The target was the antitoxin SocA-like Panacea domain-containing protein from Cyanophyceae, possibly just one domain of it.

Target sequence: MSHQPNIKRISEVIALILRLMGGYIFAKTKLVKIVYLLDVIQARQGNKNFSTAIYKSYYYGPYSDDIDDAINLLTDFGYVEIGQESRFDGNTYYTFTLKDTPCFGELSQKEKNDISQDISQFRDIKLKQILEVVYSTKEYDNTQFGEEVKL

Starting minibinder: NDDDDDDAVDLANLRKSFEQIKGTPRSGIDLLIILIILRDNPNSPEAKELYAEAKADYEALKAAGLFDVEFKQ

In silico complex, binder last:
Amino acid sequence: MSHQPNIKRISEVIALILRLMGGYIFAKTKLVKIVYLLDVIQARQGNKNFSTAIYKSYYYGPYSDDIDDAINLLTDFGYVEIGQESRFDGNTYYTFTLKDTPCFGELSQKEKNDISQDISQFRDIKLKQILEVVYSTKEYDNTQFGEEVKL
Amino acid sequence: NDDDDDDAVDLANLRKSFEQIKGTPRSGIDLLIILIILRDNPNSPEAKELYAEAKADYEALKAAGLFDVEFKQ
Repeated sequence: MSHQPNIKRISEVIALILRLMGGYIFAKTKLVKIVYLLDVIQARQGNKNFSTAIYKSYYYGPYSDDIDDAINLLTDFGYVEIGQESRFDGNTYYTFTLKDTPCFGELSQKEKNDISQDISQFRDIKLKQILEVVYSTKEYDNTQFGEEVKL
Repeated sequence: NDDDDDDAVDLANLRKSFEQIKGTPRSGIDLLIILIILRDNPNSPEAKELYAEAKADYEALKAAGLFDVEFKQ
């Protein structure tokens, strides 16, 4: 049975993650994988559809158009600033800076506390390490390319 | 390179995170994250001690059938 993504809720989740990460995240891939792993952690504890984002399997792991929509909402309203950084590998990466915290009322205090607990160990994880975590999850490993990741 | 790996690992934060989850039957992903960070940053006696504690917790949970993610050393 499908559900409808709640873009305001996803936006609050992203903004809180950014705050807990010190107000800054390098690389969109890292941001997306943190949200994905939060949803997996919560789903394994019985809290299905925690962010409400829908994920599909793709070349670099799970992705979500709903997270893209939430990022657009956050930037359009001035809560997040997107920058760019070029690296020695010749690639340009998006960067995300928290400018202000949205107050849409989509997250309870308990849910904010759950996110805080779930994210505390992510502060030192690197891009290649978070990808290792994602690829080790059975939820992703059991998903065919282009199909929805069932949480 | 394409990451931001020149920052030192905050061992006090990792210790706090581990103590909050230690011995609880949770998702296993939170413990896996701690293990991977410590595996890759074994630069102090404190990091090595925390890794040994986290690894022992992983082994106990896996033996009890409560841990369904795979950790590769």

Every structure and outcome here was computed, not measured in an assay.

In step 1, predicted binding by the I29D/N41T variant fell far below that of the parent sequence. The binder's helix 2 residue Ile29 had packed against target Val40, Ile41 and Arg44, while Asn41 only grazed target Gln129. The variant could not be placed reliably. Putting a charge against a largely nonpolar patch was the likelier cause, though neither mutation was tried alone.

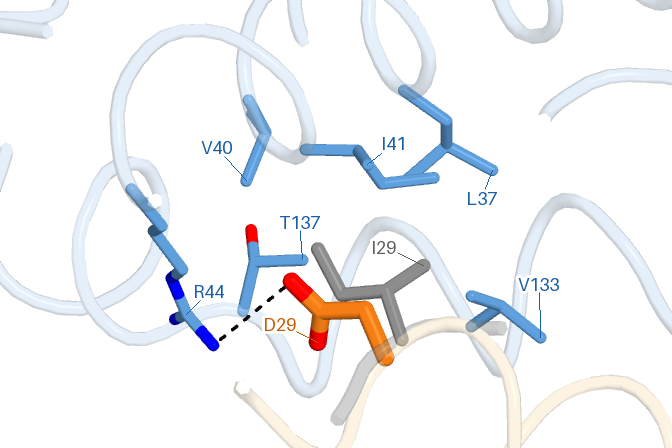
I29D near target Val40, Ile41 and Arg44, with the old side chain gray, the new one orange and target residues blue. Each close-up shows one of several predicted models, with close polar atoms joined by dashes; some don't hold up in repeat predictions, and the text doesn't count them.

Step 2 evaluated D4F/D30Q, and the result was a tighter predicted binder. Loop residue 4 traded a backbone hydrogen bond to target Lys126 for packing on Arg87 and Asp89, plausibly suiting a flat ring better than a carboxylate. In helix 2, the longer, neutral Gln30 kept target Gln121 and also reached Ile41. Although binder Arg26 lost its salt bridge to target Asp118, the pair came out ahead and entered the parent sequence.

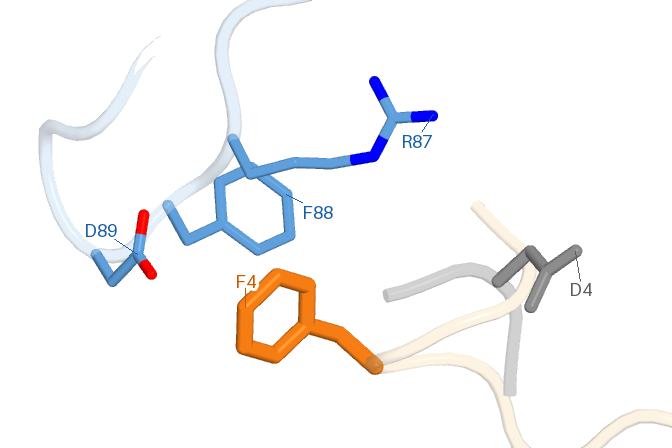
D4F near target Arg87, Phe88 and Asp89, with the old binder overlaid on the new pose.

Introducing D2N/V9I in step 3 left predicted binding intact. Binder Asn2 stopped packing on target Phe26 but kept the backbone hydrogen bond to Lys126, and Ile9 rested on target Asp124 as valine had. These conservative loop mutations were not kept.

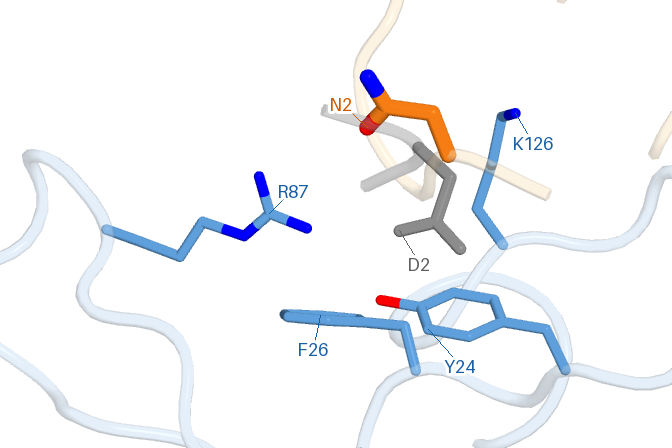
D2N beside target Phe26, Arg87 and Lys126.

Modelled binding by the D2S/D3E/V9S/L32V variant in step 4 trailed the parent sequence badly. None of the four new residues held a stable contact, so the binder lost its packing on target Phe26, Asp124 and Val133 at positions 2, 9 and 32. Binder Phe4 also left Arg87 and Asp89. Shortening several contacting side chains together may have loosened both loop and helix.

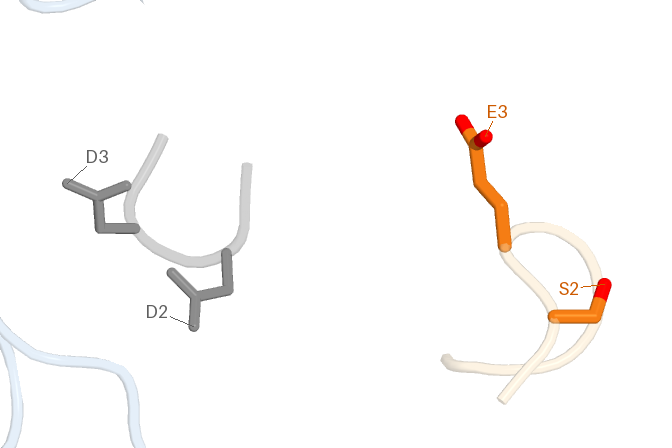
D3E and D2S, with the old binder overlaid on the new pose and no target residue close enough to draw.

Step 5 tested Q20H/V69S, which was predicted to bind about as tightly as the parent sequence and was set aside. Binder position 20, in helix 1, went from brushing target Ser120 to brushing Gln117. Loop position 69 stayed only loosely near target Arg44 and Ser136, so neither site had much to lose.

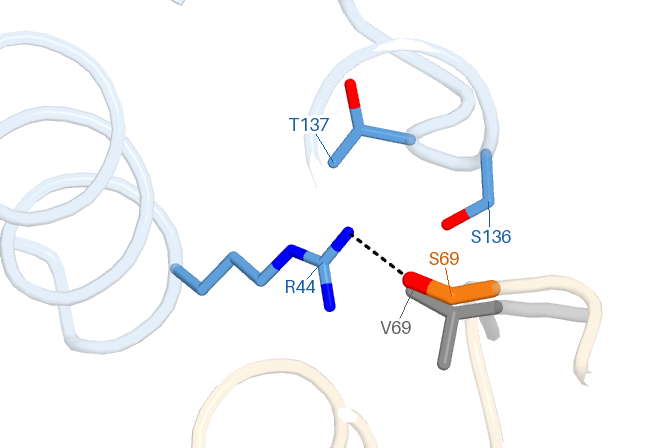
V69S near target Arg44, Ser136 and Thr137.

Introducing D2L/I33Y in step 6 lowered predicted binding sharply. The binder's Asp2 had contacted target Phe26 and Lys126, and its helix 2 residue Ile33 had nestled among Gln121, Phe122, Ile125 and Val133. No trustworthy complex emerged. Tyrosine was probably too bulky for that enclosed, mostly hydrophobic site, although D2L could have contributed.

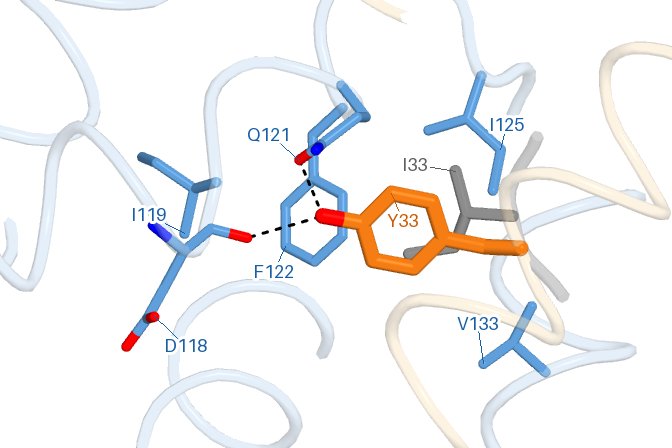
I33Y among target Gln121, Phe122, Ile125 and Val133.

In step 7, computed binding by N1Q/V9N/L14T/I36H was far weaker than that of the parent sequence. Binder Gln1 and Thr14 made only glancing contacts, and His36 kept the helix packed on target Gln129 and Glu132 while adding Val133. However, Asn9 left target Asp124, and binder Asp2 lost Phe26 and Lys126. The damage seemed to lie in the N-terminal loop, but no single mutation could be blamed.

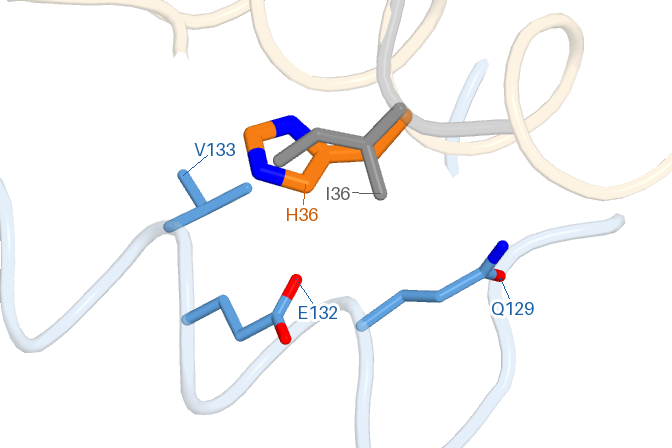
I36H against target Gln129, Glu132 and Val133.

Step 8 evaluated D2M/V69F, giving a predicted binder on a par with the parent sequence. Binder Met2 gave up target Phe26 and Lys126, but Phe4 took over a backbone hydrogen bond to Lys126, and the larger Phe69 packed on target Arg44, Ser136 and Thr137. Gains and losses may have cancelled, and the pair was dropped.

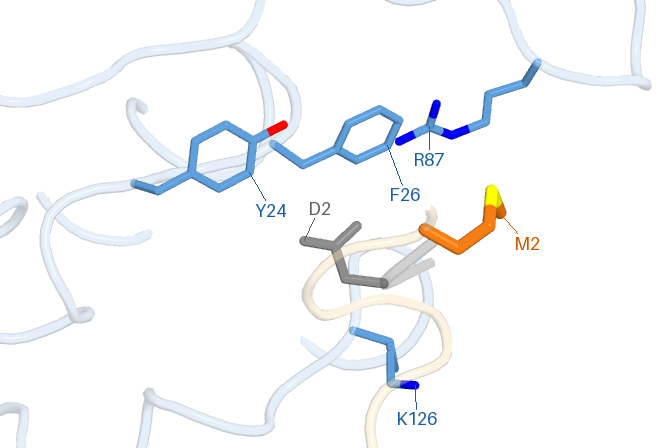
D2M near target Phe26, Arg87 and Lys126.

Introducing D40W/K72R in step 9 cut predicted binding substantially. The binder's Asp40, in helix 2, had hydrogen bonded to target Gln129, which tryptophan merely skimmed. Position 72 remained marginal to target Glu132. Losing the small hydrogen bond acceptor was a plausible cause, though binder residues 2 and 4 also shed contacts.

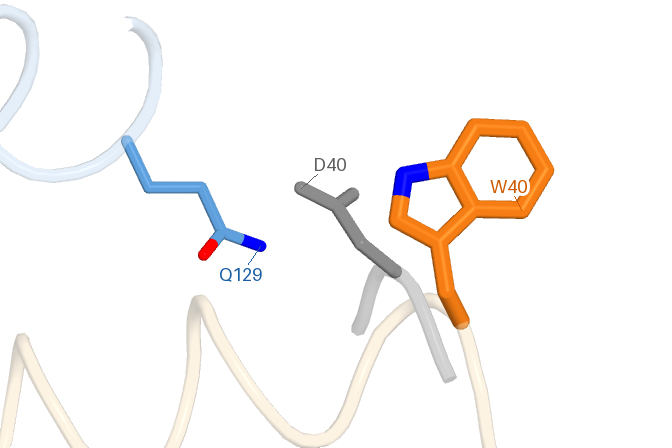
D40W beside target Gln129.

Predicted binding by the Q20R/V69L variant in step 10 surpassed that of the parent sequence. Both binder positions had been peripheral. Now the long Arg20 hydrogen bonded to target Ser120, Gln121 and the backbone of Gln117, while Leu69 packed on Thr137. Together these apparently outweighed lost contacts with target Arg123, and both mutations were carried forward.

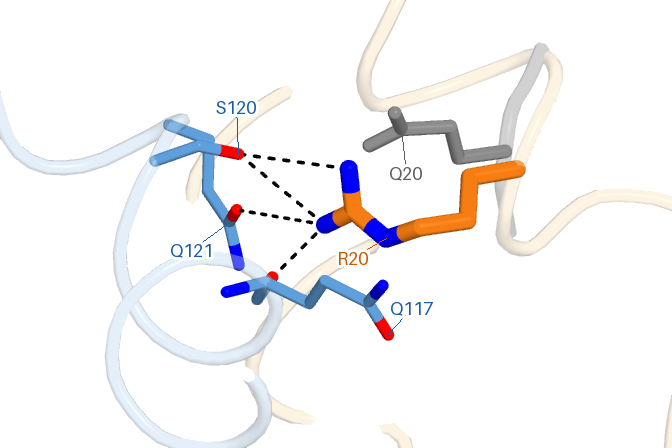
Q20R with target Gln117, Ser120 and Gln121.

Step 11 tested D2S/I29R, and the outcome was a much looser predicted binder. In the parent sequence, Asp2 formed a salt bridge with target Arg87, and Ile29 packed on target Leu37, Val40 and Ile41. The variant had no dependable bound structure. Both charges had now accompanied a collapse at position 29, suggesting a need for a nonpolar side chain.

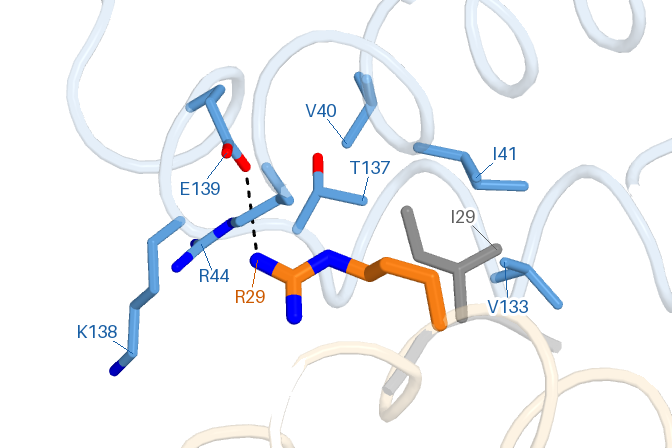
I29R near target Val40, Ile41 and Arg44.

Introducing L14Q/L69K in step 12 lowered predicted binding. In helix 1, binder Gln14 replaced leucine's packing on target Gln121 with hydrogen bonds to that residue's backbone and to Asp124. Lys69 left target Thr137 and hovered near the like-charged Lys138. The new hydrogen bonds, which compete with water, perhaps could not repay the lost packing.

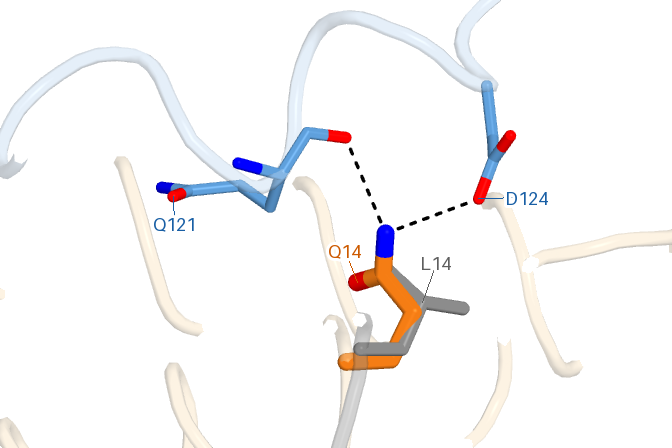
L14Q beside target Gln121 and Asp124.

In step 13, modelled binding by V9I/E70P resembled that of the parent sequence, which was retained. Binder Ile9 again packed on target Asp124. Pro70 settled against target Ser136, which glutamate had only approached, but this extra loop contact brought no clear benefit.

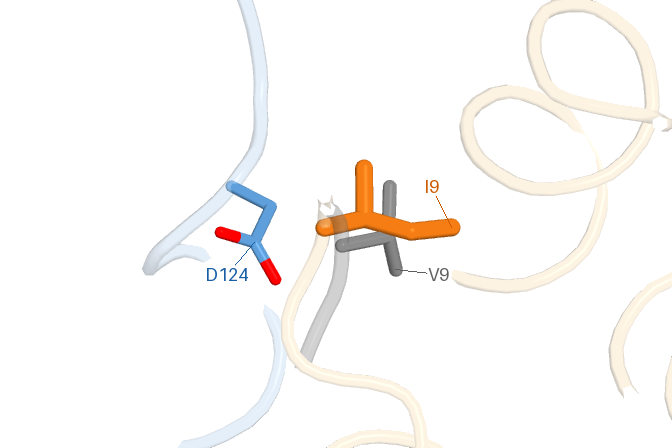
V9I against target Asp124.

Step 14 evaluated D3Q/S27A/L32W/I37F, yielding a far looser predicted binder in a shifted position. Binder Asp3 had contacted target Phe26, Lys126 and Leu127, and Ser27 had packed on Ile41 and Arg44; their replacements held none of these. Trp32 stayed on target Val133, but Phe37 lost isoleucine's packing on Asp124 and Ile125. The two aromatics may have crowded helix 2 out of place.

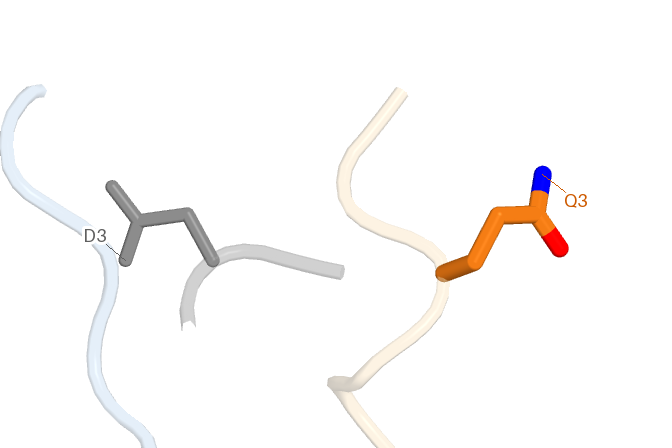
D3Q, with the old binder overlaid on the new pose and no target residue near enough to show.

Introducing D2W/D3Q/R20N/D40N in step 15 reduced predicted binding. The binder lost Asp2's salt bridge to target Arg87, Asp3's hydrogen bond to the Leu127 backbone, Arg20's hydrogen bond network and Asp40's bond to Gln129. The replacements made faint contacts at best, so the loss may have been cumulative.

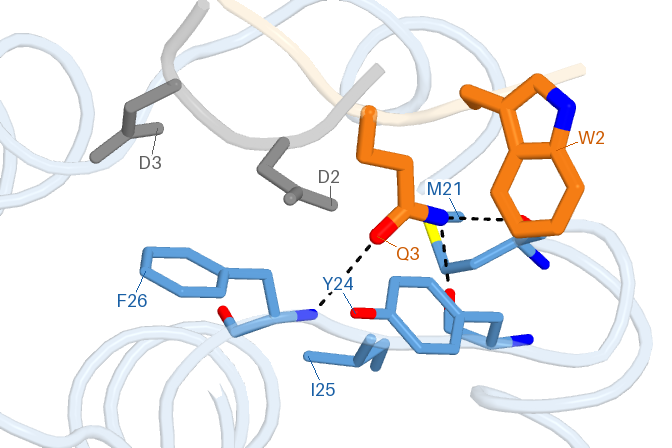
D2W and D3Q near target Tyr24, Ile25 and Phe26, with the old binder overlaid on the new pose.

Computed binding by R26L/S27D/L32H/I36V in step 16 matched that of the parent sequence, and the mutations were not adopted. Binder position 26 stayed peripheral, and Asp27 gave up packing on target Ile41 and Arg44. His32 kept target Val133 and added a hydrogen bond to Ser136, while Val36 kept Gln129 and exchanged Glu132 for Val133. Preserving the helix 2 packing probably explained the tolerance.

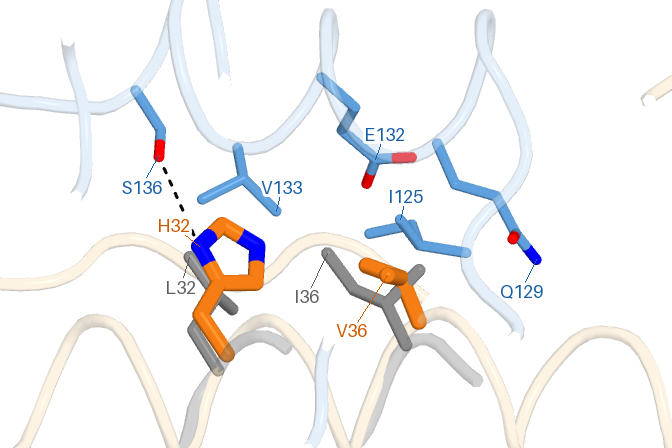
I36V and L32H near target Gln129, Glu132, Val133 and Ser136.

Step 17 tested V9I/A60K, which was expected to bind as tightly as the parent sequence and was not kept. Binder Ile9 preserved the packing on target Asp124, and position 60, in helix 3, had no lasting target contact as either alanine or lysine.

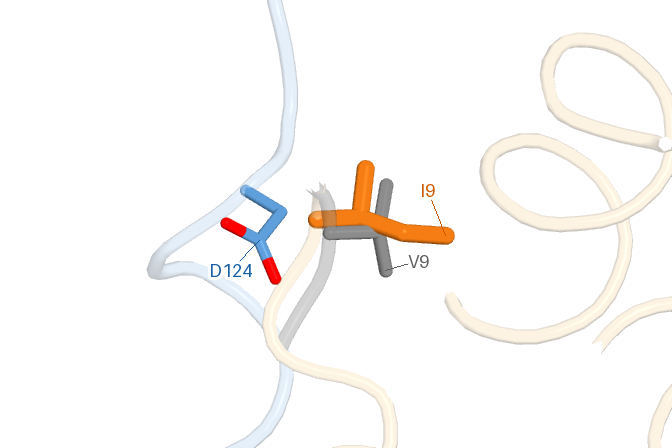
V9I next to target Asp124.

Introducing R20E/T24N/I33V/P42L in step 18 raised predicted binding, and all four mutations were kept. Binder Glu20 lost arginine's hydrogen bonds, loop positions 24 and 42 stayed off the interface, and Val33 retained isoleucine's partners, target Gln121, Phe122, Ile125 and Val133. Elsewhere, binder Asp3 gained a hydrogen bond to the backbone of target Lys128. Valine may have fitted more comfortably, but the contacts did not clearly explain the gain.

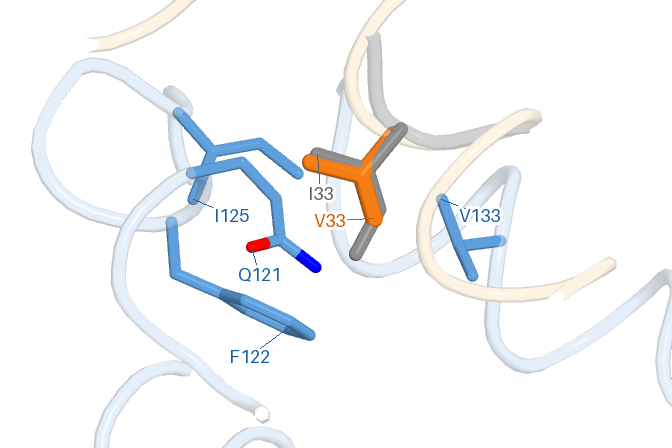
I33V among target Gln121, Phe122, Ile125 and Val133.

That variant was the best overall. It carried D4F/Q20E/T24N/D30Q/I33V/P42L/V69L, had a confidently modelled interface and was predicted to bind far better than the starting design.

Final sequence: NDDFDDDAVDLANLRKSFEEIKGNPRSGIQLLVILIILRDNLNSPEAKELYAEAKADYEALKAAGLFDLEFKQ

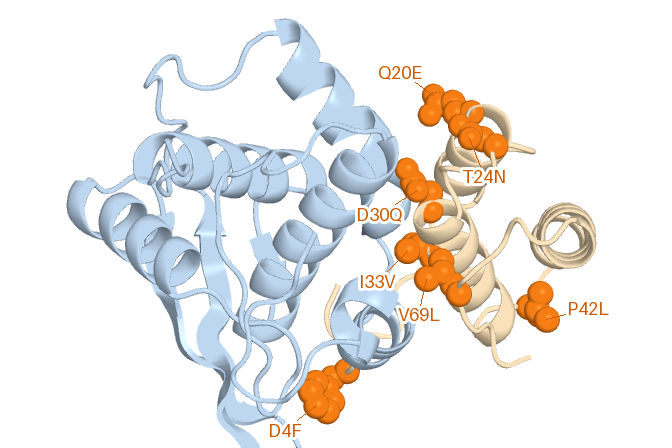
The final complex, with the target pale blue, the binder pale orange and side chains that differ from the start as orange spheres.

The predictions favored a binder anchored by compact aliphatic side chains on helix 2: Ile29 against target Val40 and Ile41, valine or isoleucine at 33 against Phe122, Ile125 and Val133, and Ile37 against Asp124 and Ile125. Around these sat binder Gln30, reaching target Ile41 and Gln121, Arg39, pairing with Glu132, and Asp40, hydrogen bonding to Gln129.

Outside that helix, the favored designs had Asp3 near target Lys126 and Leu127, an aromatic residue at 4 against Arg87 and Asp89, valine or isoleucine at 9, and leucine at 14 and 69. Binder positions 2, 20, 32, 36 and 69 tolerated some substitutions, and Arg20's hydrogen bonds proved dispensable. Since mutations always came in groups, the warnings remain inferences, but the predictions argued against a charge at 29, aromatics at 33, 37 or 40, polar residues at 9 or 14, and stripping several N-terminal loop contacts at once.